# Fitting a helical minibinder to ribosomal protein uL22

An arginine sits beside a lysine in a loop of our target, bacterial large ribosomal subunit protein uL22. That loop and the neighboring helices form a site rich in positive charge.

Target sequence: MISKAILRYTMVSPRKVRQVINLVRGRDVLEALSVLHNIKRGARVQVENVLKSAVNNAVKKYPDIRQKDLYISNIAADDGPTLKRFKAAAMGRAVRIRKRTSHILIELDKR

Starting binder, 84 residues: SEEELARANQELLDLVAELMRENGKSEEEIRESIESLREDQAARDVDALIDLTAATVEGMKGAKKIARIANVLEEIMDVVDALD

Computed backbone of the complex, before any changes:
Amino acid sequence: MISKAILRYTMVSPRKVRQVINLVRGRDVLEALSVLHNIKRGARVQVENVLKSAVNNAVKKYPDIRQKDLYISNIAADDGPTLKRFKAAAMGRAVRIRKRTSHILIELDKR
Amino acid sequence: SEEELARANQELLDLVAELMRENGKSEEEIRESIESLREDQAARDVDALIDLTAATVEGMKGAKKIARIANVLEEIMDVVDALD
């Protein structure tokens, strides 16, 4: 393992994260970034940010490392807590809504 | 709506078949993979569909088409959730 990055308590459901990470698992970093860049919505922002953080951690740790030599050696999404929120509704009422959260882990290695 | 689901399901199949063809898969392999995906779509088993789609395209090149597949999978997820 060359580097890792973790994002905890992100406000995106684990199902949506899993759908994205399953498509990039095991790919070279450059390929994964290209896939993520072309995804419109969903968890791509969160996954892309974690991936970029893992790459930055690798470059800081090993200045001679080239991004093209890195690949995703491990990627996982865990369920975070479900948060309860109140949102304003008509006629001065409030509605309880539930927000699912996720924890995202990415580990990189060198080929 | 049911119409939205049918359109998104068909778009997924078209994209996967096109990606497999671009990656040199035979028409027989493509047919078998598409049939398996159709079974998950008919069952509305979105988790199985996500897993099978990822396994089918594993290792394939075509970042733009893979991203389009991801976008359609998310659409399917949202439509199925709305129907339930």

The binder's third and fourth helices run from the target's Arg15 and Lys16, past Gln19 and Asn22, to Val35, Ile39 and that loop arginine, Arg41. All structures and binding effects here are computed, not measured in a laboratory. Each mutant is made from the reference, the best design so far, and compared with it.

## E58S, A70R and E74G

Do these replacements reduce predicted binding?

Result: Yes, sharply. No reliable complex emerges. In the reference, the binder's Ala70 nestles against target Ile39 and Glu74 pairs with target Lys16, while Glu58 has no steady contact. Arginine may crowd the interface and glycine loosen the helix.

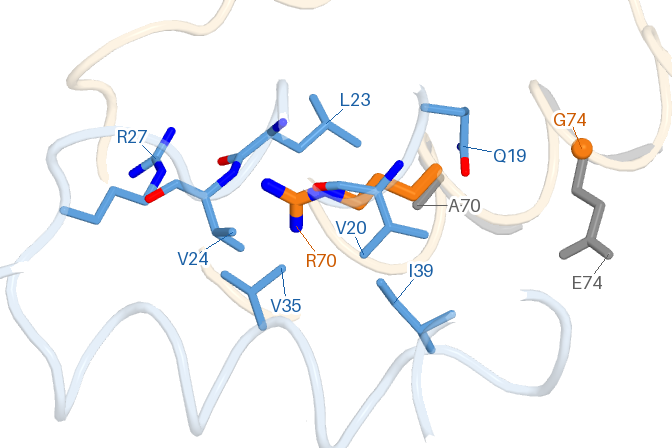
A70R and E74G overlaid on the earlier pose near target Gln19 and Ile39, with old side chains gray, new ones orange and target residues blue. Throughout, dashed lines are the polar contacts of just the one model drawn; the text goes by what most predictions agree on, which may be fewer bonds.

## D47E, A67Y and M77G

True or false: these replacements barely change predicted binding.

Result: False; it deteriorates greatly, and the binder's placement becomes uncertain. Tyrosine may not fit where the binder's Ala67 meets target Asn38 and Ile39. Glycine also removes Met77's packing side chain, and glutamate lengthens Asp47, the partner of target Arg15.

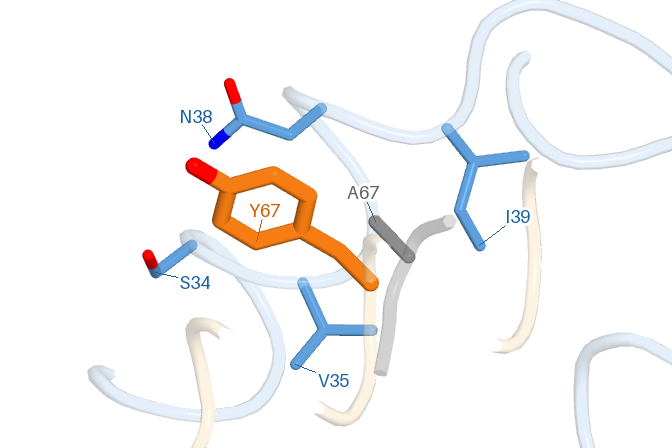
A67Y beside target Asn38 and Ile39.

## A70Q and E74H

How would this pair change the modelled interaction?

Result: It would weaken it severely. Again there is no dependable complex to inspect. Enlarging the binder's Ala70 against target Ile39 is a recurring suspect, but position 74 changes both times too.

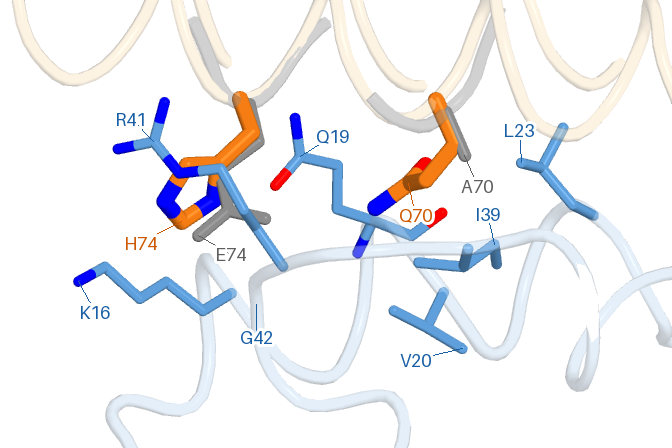
A70Q and E74H near target Lys16, Gln19 and Ile39.

## V72A, E75D and M77I

Does this trio reduce predicted binding?

Result: No, it increases it, and the mutant becomes the reference. The binder's Asp75 forms a salt bridge with target Arg41 that Glu75 lacked. Ile77 keeps methionine's packing against target Arg15 and Lys16, and Ala72 makes no steady contact. Binder Glu74 trades a hydrogen bond to target Gly42 for one to Gln19, while the bridge from Lys61 to target Glu31 lapses. No replacement can take sole credit.

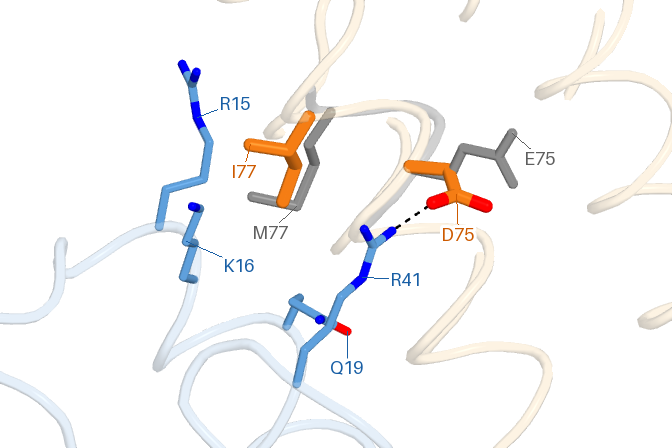
M77I and E75D with target Arg15, Lys16 and Arg41.

## A54R, V57T and E74D

True or false: predicted binding hardly responds to these replacements.

Result: False; it falls steeply, with no trustworthy arrangement of the complex. Arginine may be too large where the binder's Ala54 touches target Asn22. However, Val57, near target Arg27, also turns polar, and Glu74, paired with target Lys16, loses reach.

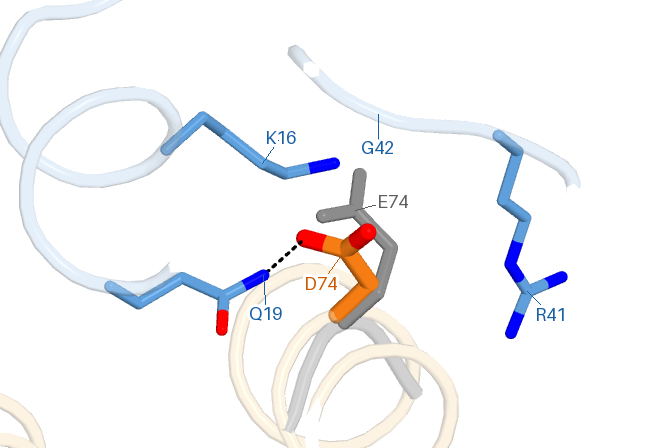
E74D near target Lys16, Gln19 and Arg41.

## E2P and R21E

How would these first-helix replacements change the modelled interaction?

Result: They would strengthen it, and both are kept. Neither position steadily touches the target, before or after, although the binder's Lys61 regains its bridge to target Glu31. The effect is probably indirect: proline often suits a helix's start, and losing an arginine may help beside a positive surface.

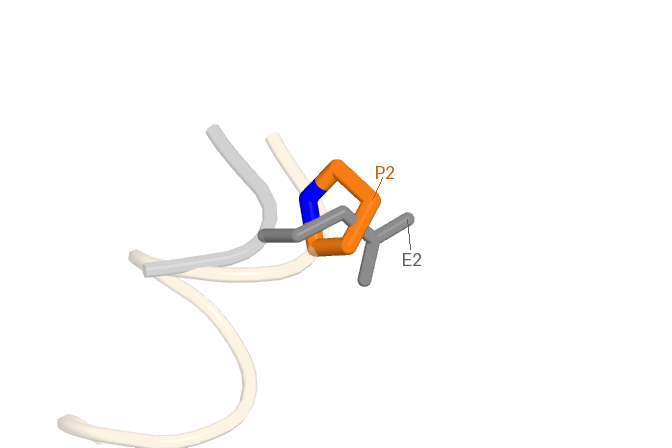
E2P, with no target residue close enough to draw.

## V57A and D75Q

Does this pair reduce predicted binding?

Result: Yes, it does. The binder's neutral Gln75 only brushes target Arg41, where aspartate made a salt bridge, a plausible cost. Ala57 hydrogen-bonds to target Arg27 through the backbone, but binder Asp51 and Asp81 lose their links to target Asn22 and Arg15.

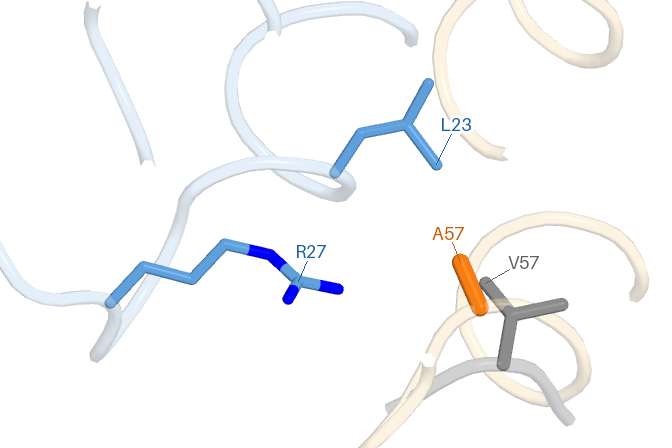
V57A beside target Leu23 and Arg27.

## E74Y

True or false: E74Y leaves predicted binding nearly unchanged.

Result: False; it deteriorates substantially. The binder's tyrosine still lies against target Lys16 and Arg41, and reaches Gly42, but loses the salt bridge to Lys16 and the hydrogen bond to Gln19. Either the lost polar contacts or the ring's bulk could be responsible.

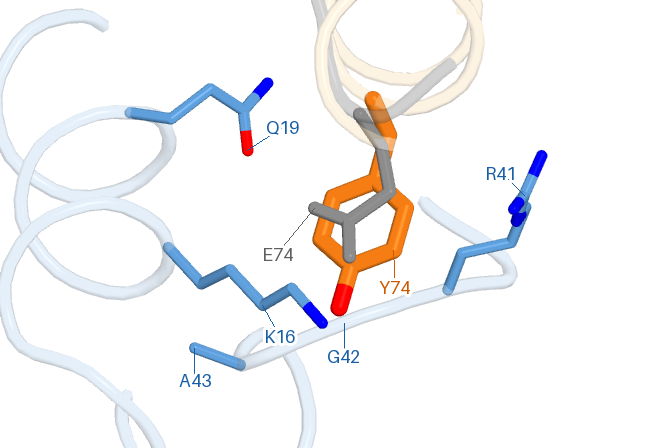
E74Y among target Lys16, Arg41 and Gly42.

## D51G and A63R

How would this pair change the modelled interaction?

Result: It would weaken it. The binder's Arg63 keeps alanine's contacts with target Ser34 and Val35 and adds a hydrogen bond to Ser34. Gly51, however, gives up the hydrogen bond to target Asn22, and glycine tends to destabilize helices, which may outweigh the gain.

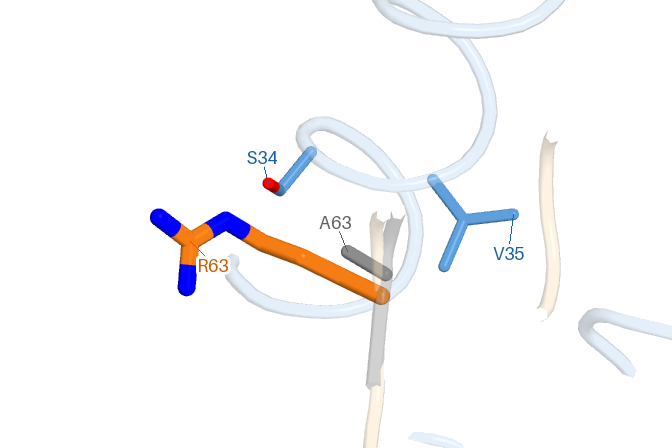
A63R beside target Ser34 and Val35.

## V57T and I69M

Do these replacements reduce predicted binding?

Result: Yes, greatly. Both binder positions merely graze target Leu23 before and after, and Val46 slips off target Arg15. The contacts do little to explain so large a drop.

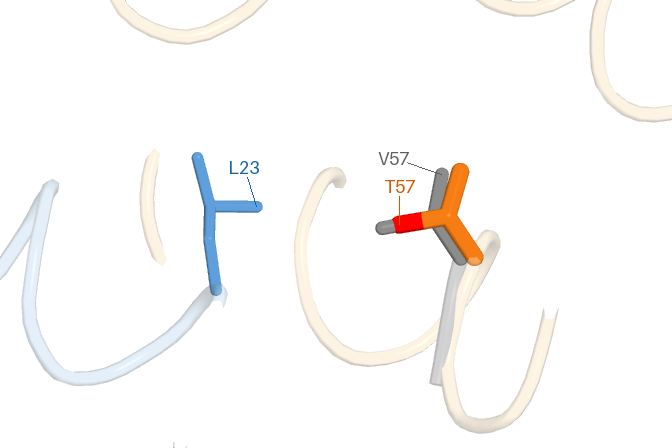
V57T beside target Leu23.

## D51L and E74F

True or false: this pair makes little difference to predicted binding.

Result: False; it is much poorer. The binder's Phe74 reaches hydrophobic target residues Val20, Leu23 and Ile39 but abandons Lys16, and Leu51 cannot hydrogen-bond to target Asn22. Packing on target Arg15 and the bridge to Glu31 also suffer, suggesting that the new bulk shifts the binder.

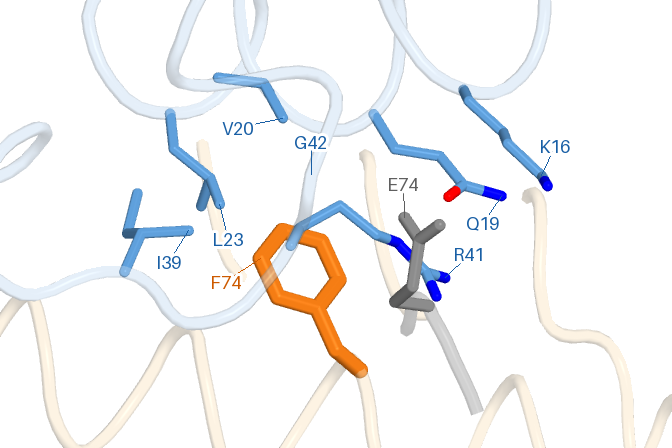
E74F among target Gln19, Val20, Leu23 and Ile39.

## D47P, I50L and M60L

How would these replacements change the modelled interaction?

Result: They would weaken it considerably. The binder's Pro47 forfeits the salt bridge to target Arg15 and may distort the third helix. Leu50 keeps target Gln19 but lets go of Arg15, as does Val46. Leu60 preserves the backbone hydrogen bond to target Arg27, so the damage probably lies nearer Arg15.

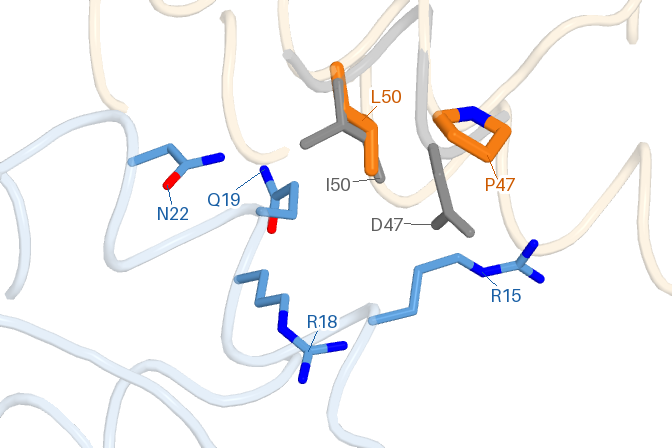
I50L and D47P near target Arg15 and Gln19.

## N71D

Does N71D reduce predicted binding?

Result: No, it increases it, and this mutant is the new reference. The binder's Asn71 only skimmed the target loop, whereas Asp71 rests against Ile39 and Lys40 and hydrogen-bonds to the Lys40 backbone. The shape is nearly the same, so the negative charge probably helps beside target Lys40 and Arg41.

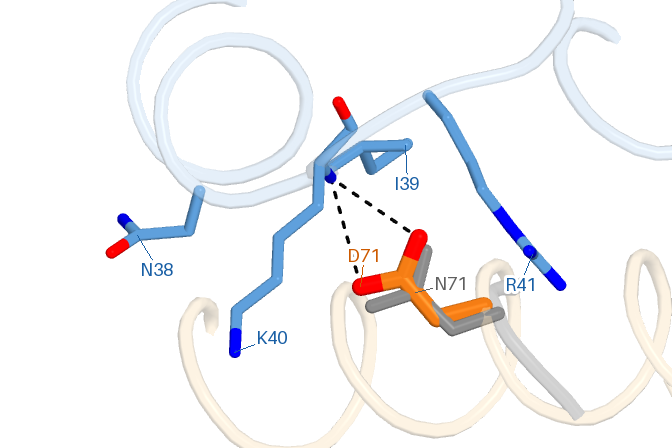
N71D beside target Ile39, Lys40 and Arg41.

## V57M, E74R and D78E

True or false: predicted binding is much the same with these replacements.

Result: False; it drops sharply. The binder's Arg74 puts positive charge next to target Lys16 and Arg41, where repulsion is likely. Glu78 pairs with Arg41 instead of Lys16, and Met57 leans on target Leu23 in place of the backbone bond to Arg27.

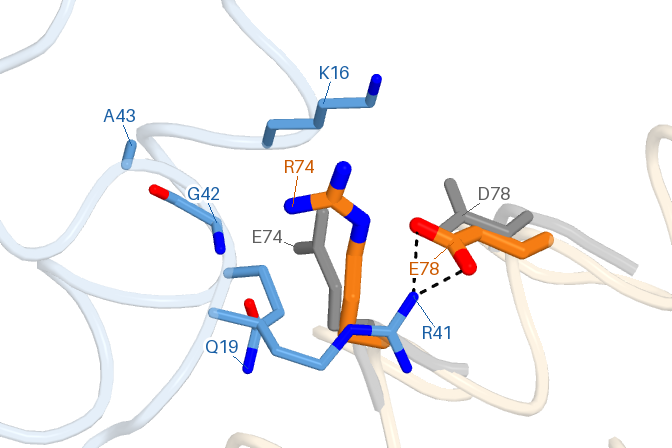
E74R and D78E near target Lys16 and Arg41.

## I50L, A54V and E74Q

How would this trio change the modelled interaction?

Result: It would weaken it greatly. The binder's Gln74 loses glutamate's polar contacts, and Leu50 again leaves target Arg15. Val54 still touches target Asn22, but Asp51 loses its bond to Asn22, and Val46 and Asp47 release Arg15. The third helix may be pushed out of place.

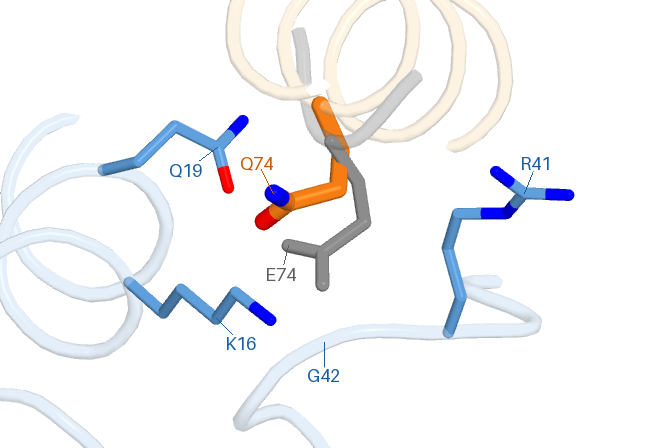
E74Q near target Lys16, Gln19 and Arg41.

## L73M

Does L73M reduce predicted binding?

Result: No, binding holds, but without a clear gain the reference stays. Like leucine, the binder's Met73 lies against target Gln19, and Ile66 recovers contact with target Leu23. Either similarly sized hydrophobic side chain seems to serve.

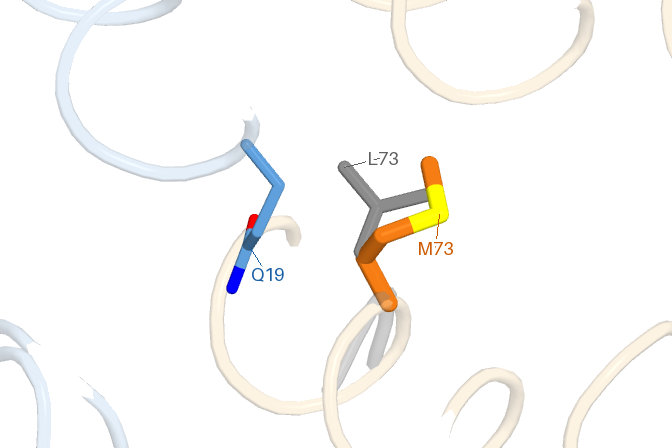
L73M beside target Gln19.

## A54V and I69F

True or false: this pair has little effect on predicted binding.

Result: False; it worsens greatly, leaving no convincing complex. Valine may crowd target Asn22 where the binder's Ala54 fitted. Ile69 has no steady target contact, but phenylalanine there could disturb the binder's own packing.

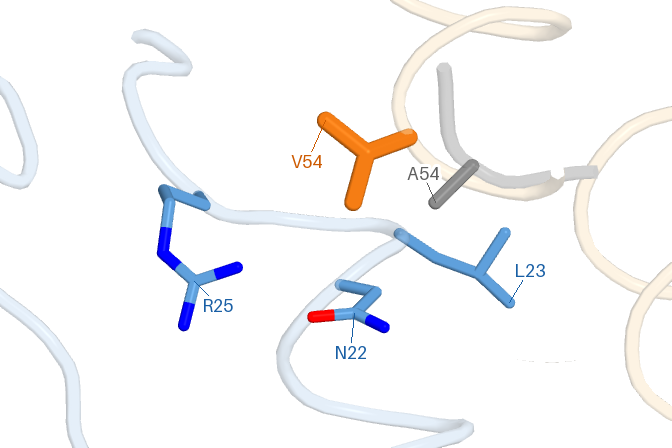
A54V near target Asn22 and Leu23.

## E74S

How would E74S change the modelled interaction?

Result: It likely wouldn't change it, and the reference keeps glutamate. The binder's Ser74 only brushes target Lys16, Gln19 and Arg41, so the old salt bridge and hydrogen bond appear dispensable here. Tyrosine's earlier loss now looks more like a matter of bulk, although Asp71, added since, may cushion this replacement.

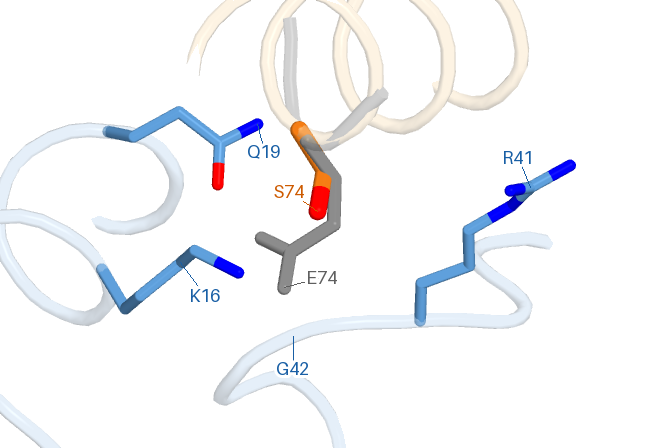
E74S near target Lys16, Gln19 and Arg41.

## A54P

Does A54P reduce predicted binding?

Result: Yes, severely, even though contacts are added. The binder's Pro54 touches target Leu23 as well as Asn22, and Ile50 reaches target Arg18 and Asn22. Proline lacks the backbone hydrogen a helix needs, so distortion is a reasonable inference.

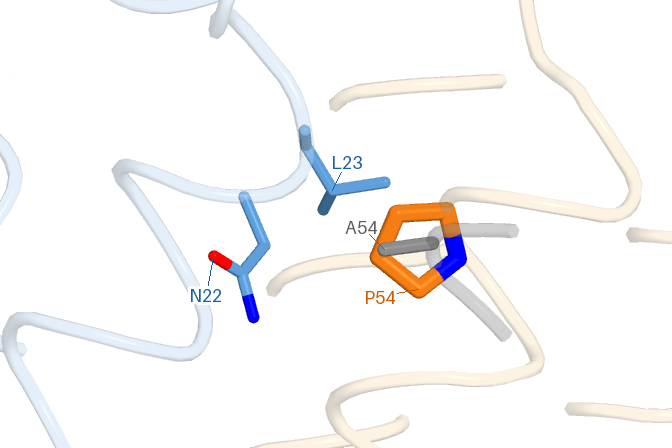
A54P beside target Asn22 and Leu23.

## What uL22 wants from a binder

The best design overall carries E2P, R21E, N71D, V72A, E75D and M77I. Its modelled interface is confident, and it is predicted to bind far better than the start.

Final binder: SPEELARANQELLDLVAELMEENGKSEEEIRESIESLREDQAARDVDALIDLTAATVEGMKGAKKIARIADALEDIIDVVDALD

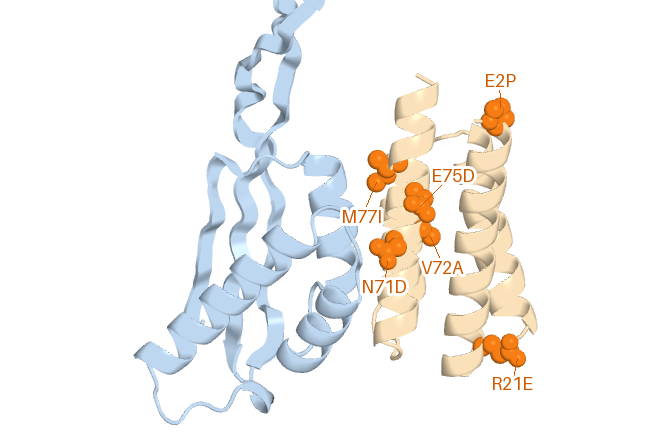
The final complex, with the target pale blue, the binder pale orange and the changed side chains as orange spheres.

The predictions favor acidic side chains facing the target's positive ones. Binder Asp47 and Asp81 meet Arg15, Asp78 meets Lys16, Asp75 meets Arg41, and Asp71 sits against Lys40. Of these, only Asp71 is tested alone. Position 74 accepts glutamate or small serine, while mutants with aromatic residues or arginine there fare badly.

Between the charges, they favor a close fit. Binder Ala54, Ala67 and Ala70 lie against target Asn22, Asn38 and Ile39, and every mutant enlarging them loses, though mostly with other replacements present. Hydrophobic Ile50, Ile77 and leucine or methionine at 73 cover the target helix around Arg15 and Gln19. Binder Asp51 supplies a hydrogen bond to target Asn22, Val57 and Met60 bond to Arg27 through the backbone, and Lys61 pairs with Glu31.

The predictions argue against proline or glycine within the contacting helices, positive charge facing target Lys16 and Arg41, and extra bulk where the two surfaces already meet.